A phenylalanine on one of the target's helices sits at the heart of this binding site, with several nanobody side chains gathered around it. The target is a DUF3168 domain-containing protein from Campylobacter ureolyticus.

Target sequence: MMIINLVKYLKDNLGIEFYPEIAPKSAKSPCGVYNIINESERISVNLGSFQTDFFIQIDIYTTSYKEAQIFKEKLKNALFGFERPIIALNFKESFEYDEYRLICEFESFE

Starting nanobody (VHH): QVQLVESGGGLVQAGGSLRLSCAASGFTFDDGPMGWYRQAPGKQRELVAAILTDGFINYGDSVKGRFTISRGNAKNTVYLQMNSLSVEDTAVYYCARWEWSSSGSGWETNTLYWGQGTQVTVSS

The two are predicted to dock like this:
């Protein structure tokens, strides 16, 4: 299953823990969160088979600006090298409640 | 206007070798992540090799130990050395690269660009 492979791959490459949907209060910074925002199936004419498209959100929480920029680059590099192509990668950064939040949205398929 | 141009594909006997090249042009940065994906008939496009901005390299499991990705002196060029080829390596090989743009809404977009592909056919 693509999301399981993705999360394991990201944990290995970034060296942080990832949680589904929301980080628990006990989570240590830095940490990551993953969500499948949408999942849909279609017939791929080029493959002659069903394809599952995913729209995924990854968040990374850090406590310093420098750390946030380091993880932004690490995440971008890791996603490029993932076994499935990553399409339409979008980033936004925010700072709220004394935390830096790196928000990453993208599409992939299997 | 961004371009990715692959070359070096062709017909080769099993056990043989090929070297693929990809030249990128029109991109803002020379050293963005670049890589190779491949697609065989009836299969999903899959990672072959990627060389990342920091020099980290990732290979698909089926090509580890046989294929080597490298970046040229001009960092907008990558090569894929393919050794010990087998029939299962038959596919169209696509060069891939990301490029940044800013939307002005606080979002940054990275677009994945593909070349037209180069056919590699391995005969038994």
């Amino acid at each position: 299953m693509m999301i399981i492979n993705l999360v394991k791959y990201l944990k290995d490459n970034l060296g942080i823990e990832f949680y589904p949907e929301i980080a628990p209060k006990s989570a240590k910074s830095p940490c990551g969160v993953y969500n499948i925002i949408n999942e849909s199936e279609r017939i791929s004419v080029n493959l002659g088979s069903f394809q599952t498209d995913f729209f995924i959100q990854i968040d990374i929480y850090t406590t310093s600006y420098k750390e946030a920029q380091i993880f932004k680059e690490k995440l971008k590099n890791a996603l490029f090298g993932f076994e499935r192509p990553i399409i339409a990668l979008n980033f936004k950064e925010s700072f709220e409640y004394d935390e830096y939040r790196l928000i990453c949205e993208f599409e992939s398929f299997e | 206007q961004v371009q990715l141009v692959e070359s070096g594909g062709g017909l080769v006997q099993a056990g043989g070798s090929l070297r693929l090249s990809c030249a990128a042009s029109g991109f803002t940065f020379d050293d963005g992540p670049m890589g190779w994906y491949r697609q065989a008939p009836g299969k999903q496009r899959e990672l072959v090799a990627a060389i990342l901005t920091d020099g980290f390299i990732n290979y698909g499991d089926s090509v580890k130990g046989r294929f080597t990705i490298s970046r040229g002196n001009a960092k907008n060029t990558v090569y894929l050395q393919m050794n010990s080829l087998s029939v299962e390596d038959t596919a169209v090989y696509y060069c891939a690269r990301w490029e940044w743009s800013s939307s002005g809404s606080g979002w940054e977009t990275n677009t994945l660009y593909w070349g037209q592909g180069t056919q590699v056919t391995v005969s038994s």

All structures and binding outcomes here are computed, not measured. Numbering runs sequentially along each chain, not by an antibody scheme, and residues are the binder's unless marked as the target's.

At the start, P33, A50, L52 and W98 surround that phenylalanine, target F80, while CDR3 pairs its backbone with target L89 and F91. Each design is made from, and compared with, the best so far, called the reference.

## Design 1

What does L52N/W100Q do to the starting nanobody?

Prediction: It binds better and becomes the reference. In CDR2, N52 gives up leucine's contact with target F80 and hydrogen-bonds to target N77. In CDR3, Q100 replaces packing against target K76 with a hydrogen bond. Polar partners plausibly suit these residues, but neither mutation is tested alone.

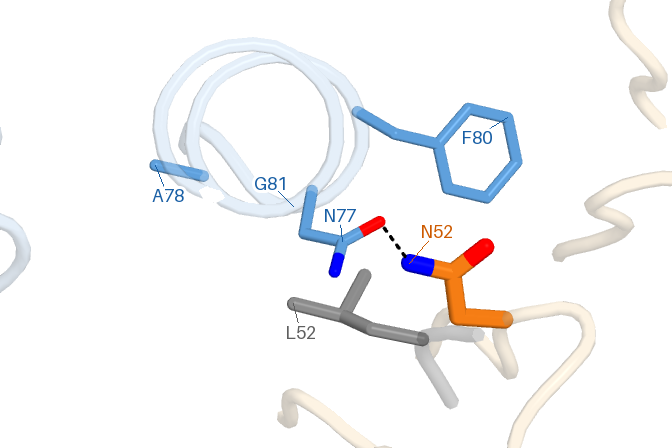
L52N beside target N77 and F80, with the old side chain gray, the new one orange and target residues blue. Throughout, dashed lines are the polar contacts of just the one model drawn; the discussion ignores those that don't recur across predictions.

## Design 2

How does T109Y in CDR3 fare?

Prediction: It binds worse. Threonine's hydrogen bond to target N90 disappears and the pose shifts, bringing Y109 to target F80 and A88. Y37 and A50 lose contacts with target F80, suggesting that the ring fits only at its neighbours' expense.

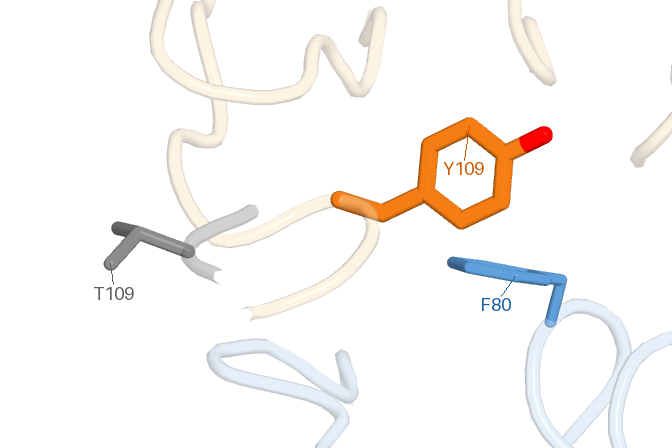
T109Y near target F80, with the old binder laid onto the new pose.

## Design 3

Does I51M in CDR2 matter?

Prediction: Binding is about the same, so the reference stays. Both side chains only graze target F80, which may explain the indifference.

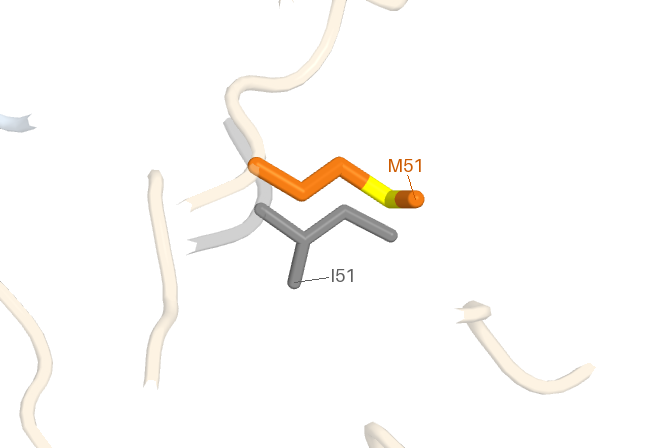
I51M, with no target residue close enough to draw.

## Design 4

What follows from E108D in CDR3?

Prediction: Binding is much worse. E108 forms salt bridges with target K72 and K76 and pairs backbones with target F91. Aspartate keeps the charge but is one carbon shorter, so reach may matter, though the variant cannot be placed reliably enough to check.

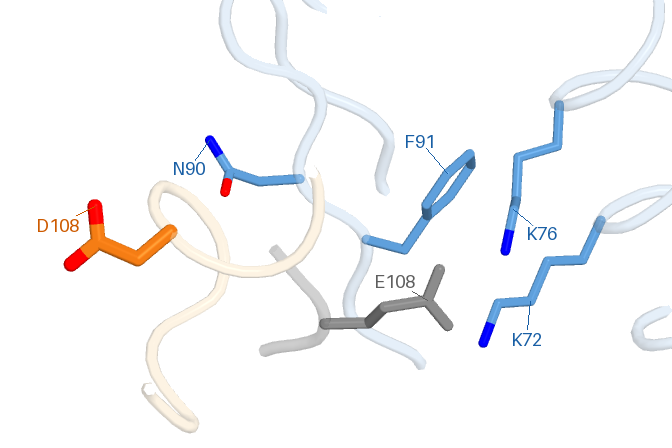
E108D laid onto the earlier design's pose, near target K72, K76 and F91.

## Design 5

What about N52L/W98Q/E108D?

Prediction: This design binds much worse. L52 trades its hydrogen bond for contact with target F80. Of tryptophan's broad contacts, Q98 keeps only target F80, and D108 reaches target K72 but not K76. Any of these losses could contribute.

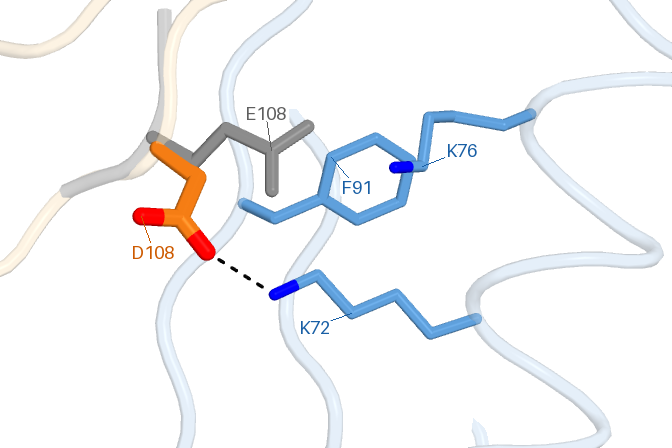
E108D with target K72, K76 and F91.

## Design 6

How does N52L/Q100W/T111K compare?

Prediction: It binds far worse. The two reversions exchange hydrogen bonds to target N77 and K76 for packing, undoing design 1. Position 111 has no lasting target contact in either form, so contacts cannot explain any effect of the lysine.

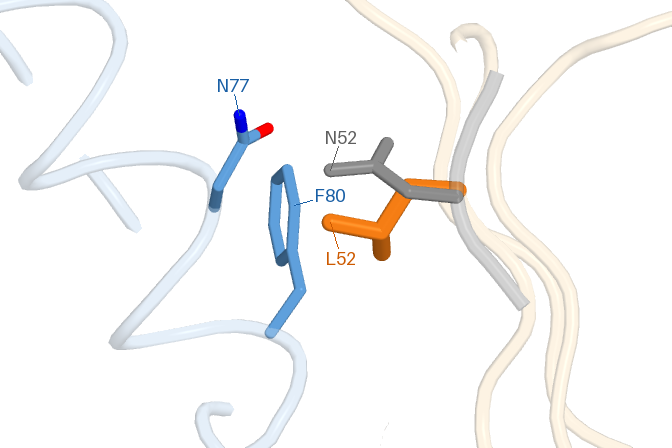
N52L beside target N77 and F80.

## Design 7

What happens with W98R in CDR3?

Prediction: The design binds better and is the new reference. Arginine still lies against target F80 and L89 and hydrogen-bonds to the target I86 backbone, but packs less widely than tryptophan. Meanwhile, R45 meets target P85, L112 meets target F80, and T53 bonds to target N77. A long, flexible side chain may let the rest of the interface settle.

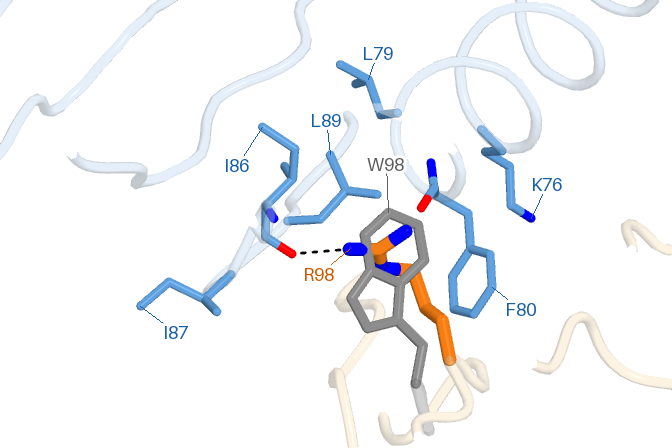
W98R among target L79, F80, I86 and L89.

## Design 8

Where does N52D/R98W/W107F lead?

Prediction: Binding is much worse. The mutations put a charge beside target N77, reverse design 7, and shrink the ring that covers target N90, F91, K92, I103 and E105. No dependable pose emerges, so the cause stays open.

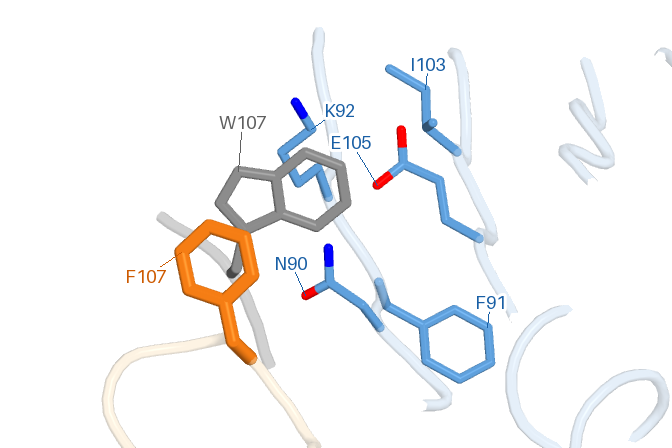
W107F with target N90, F91, K92, I103 and E105.

## Design 9

What is the effect of N52W/R97V/L112I?

Prediction: The nanobody binds far worse. W52 still bonds to target N77 and adds target F80, I112 adds target I86, and position 97 remains marginal. Q44, L47 and T53 each lose a contact. Bulk at 52 or an altered CDR3 base might be responsible, but the contacts give no clear answer.

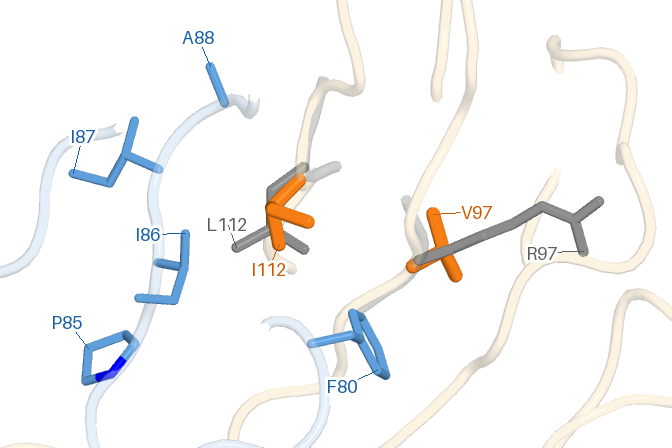
L112I and R97V near target F80, I86 and I87.

## Design 10

How does F56S/T109I turn out?

Prediction: It binds better, and both mutations carry forward. In CDR2, position 56 is peripheral before and after. I109 rests against target N90 where threonine makes a hydrogen bond, so that bond appears dispensable. Neither mutation can be credited separately.

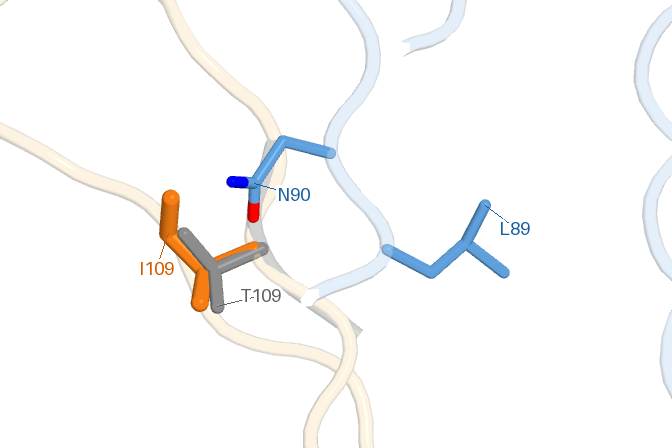
T109I beside target L89 and N90.

## Design 11

What does S105Y/N110S do in CDR3?

Prediction: It makes binding much worse. Y105 loses the backbone hydrogen bond to target K92. S110 keeps backbone pairing with target L89 but lacks asparagine's additional bond to it. Both changes may loosen the loop's hold along the target strand.

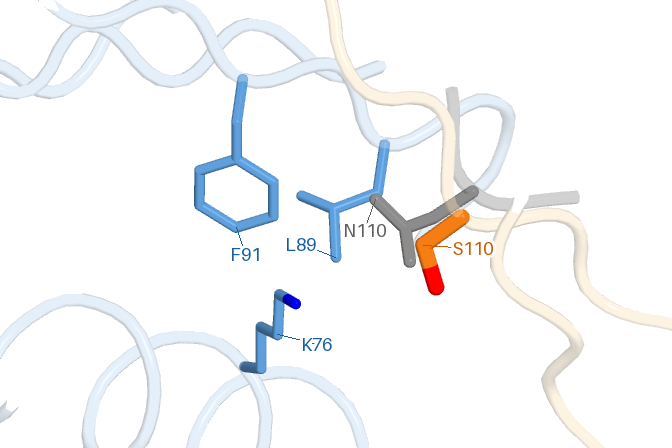
N110S near target K76, L89 and F91.

## Design 12

What comes of Q100Y/I109T/N110S?

Prediction: This combination binds better and takes over as the reference. Y100 exchanges a hydrogen bond to target K76 for packing across target K76, L89 and F91, while T109 stays against target N90. Here S110 keeps both bonds to target L89 and adds a backbone bond to target N90. The small serine may leave room for the tyrosine, though no design isolates this.

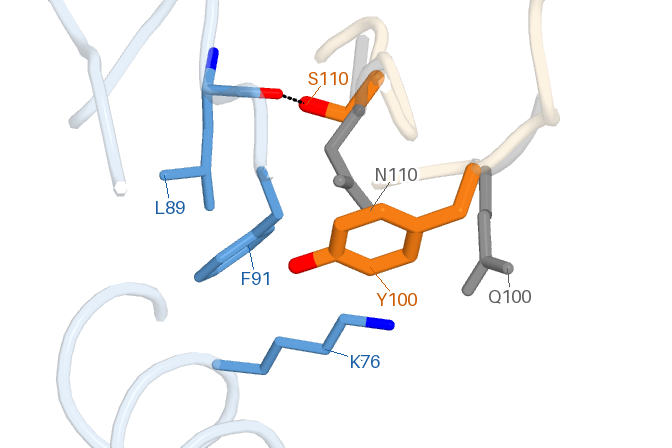
N110S and Q100Y with target K76, L89 and F91.

## Design 13

How does M34N/D54S/R98M fare?

Prediction: It binds much worse. S54 loses aspartate's hydrogen bond to target N77, and M98 keeps target F80 but loses target L89 and I86. Methionine's side chain cannot donate a hydrogen bond as arginine's does. Position 34 in CDR1 hardly reaches the target either way.

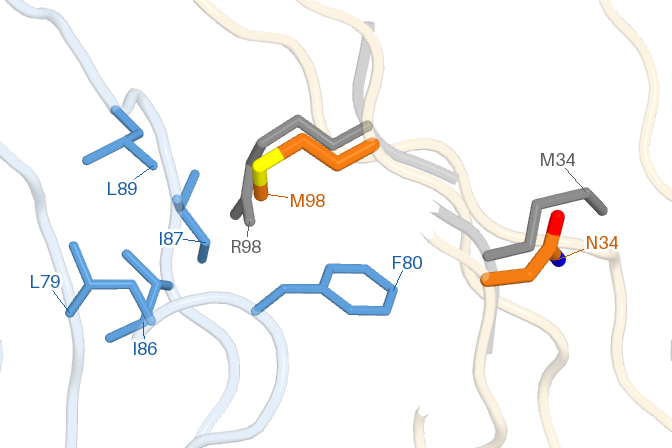
R98M and M34N near target F80, I86 and L89.

## Design 14

What happens with R98S/L112P?

Prediction: Binding is far worse. S98 touches only target F80, and P112 gives up leucine's packing against target F80 and I87. Together they probably leave this hydrophobic patch poorly covered, and proline may also distort the loop.

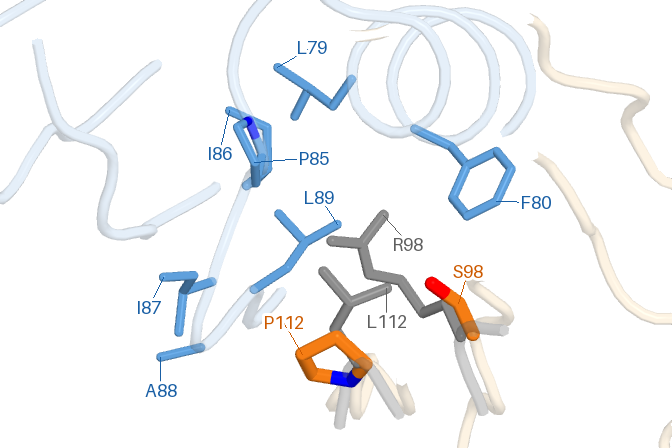
R98S and L112P near target F80, I86, I87 and L89.

## Design 15

How does A96L/S110V compare?

Prediction: The design binds much worse. L96 now reaches target F80, and V110 lies against target L89 and F91. However, serine's extra hydrogen bonds vanish, as do those from Y37 and N52 to the target backbone. The added packing apparently does not compensate.

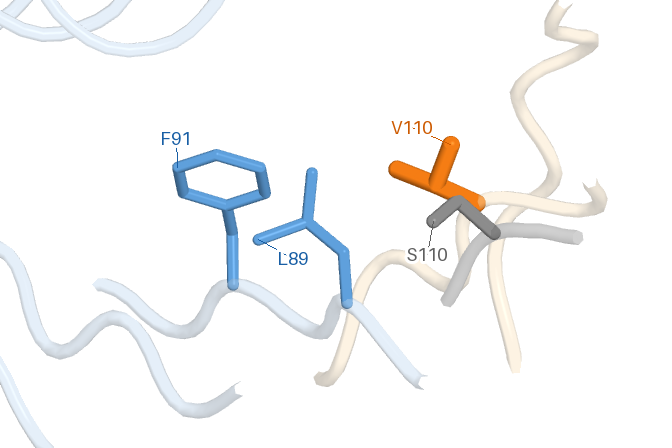
S110V beside target L89 and F91.

## Design 16

What is the effect of Y100H/E108Y?

Prediction: It binds far worse. H100 retains target K76 but loses target L89 and F91. Y108 preserves backbone pairing with target F91 but, being neutral, cannot form the salt bridges to target K72 and K76.

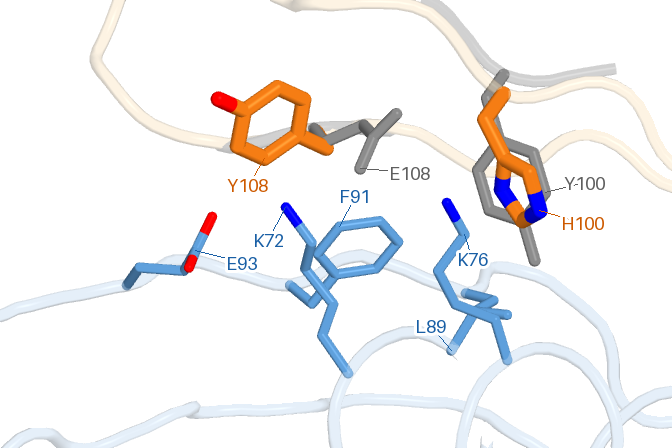
E108Y and Y100H with target K72, K76, L89 and F91.

## Design 17

Where does R98W/E108S lead?

Prediction: Binding is much worse. W98 packs against target F80, I86 and L89 without arginine's hydrogen bond. S108 keeps its backbone pairing but loses both salt bridges, again suggesting that the target lysines need an acidic partner.

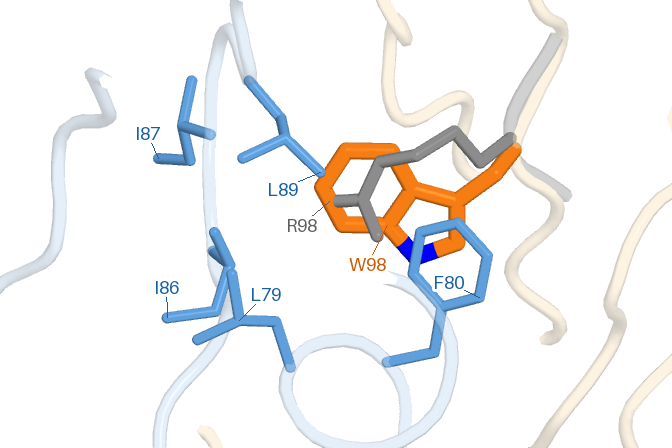
R98W near target F80, I86 and L89.

## Design 18

What does R98W do alone?

Prediction: It binds much worse, and the reference stands. Tryptophan keeps the bond to target I86 and adds packing with target K76 and L79. Yet Y100 loses target L89 and F91, and R45 loses target P85. The large ring seems to compete with its neighbours for space.

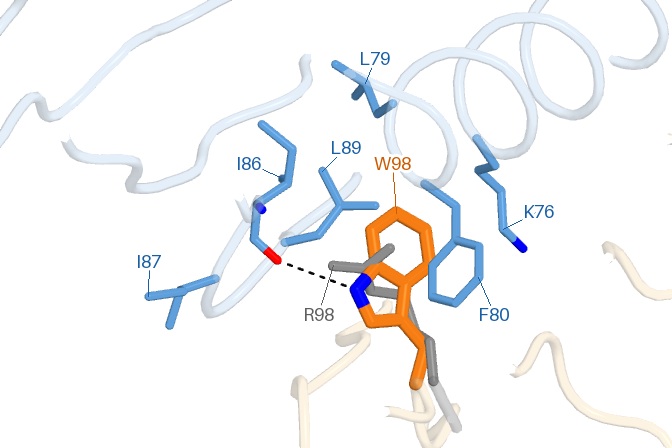
R98W among target K76, L79, F80, I86 and L89.

## What the target wants

The best overall is design 12, predicted to bind far better than the start. It carries L52N/F56S/W98R/W100Y/N110S.

Final sequence: QVQLVESGGGLVQAGGSLRLSCAASGFTFDDGPMGWYRQAPGKQRELVAAINTDGSINYGDSVKGRFTISRGNAKNTVYLQMNSLSVEDTAVYYCARREYSSSGSGWETSTLYWGQGTQVTVSS

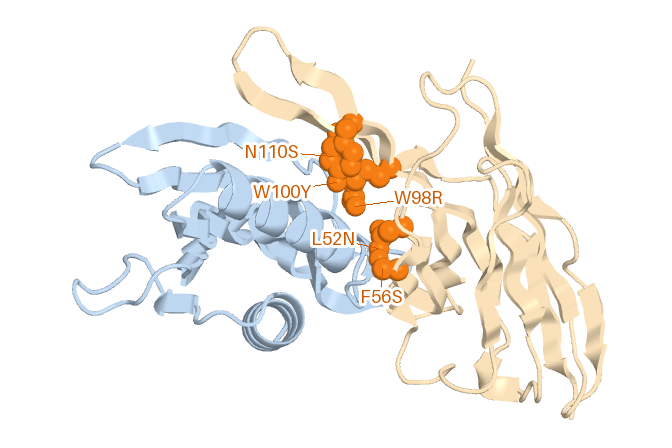
The final complex, with the target pale blue, the binder pale orange and side chains that differ from the start as orange spheres.

The predictions favor a binder that surrounds target F80 and runs CDR3 along target L89 to K92. Single mutations give the clearest preferences: arginine over tryptophan at 98, and glutamate over aspartate at 108, where the longer acid reaches target K72 and K76.

Combined mutations suggest a small amide at 52 for target N77, tyrosine at 100 together with serine at 110, and either threonine or isoleucine at 109. The modelled interface also rests on W107 across the target strands, hydrophobic L112 beside target F80, and framework residues Y37, Q44, R45, L47 and W114, though none is tested alone.

The predictions argue against shortening or neutralizing E108, replacing R98, or placing tyrosine at 109. They also caution against adding bulk merely to gain contact, since a larger side chain can cost its neighbours their packing and hydrogen bonds.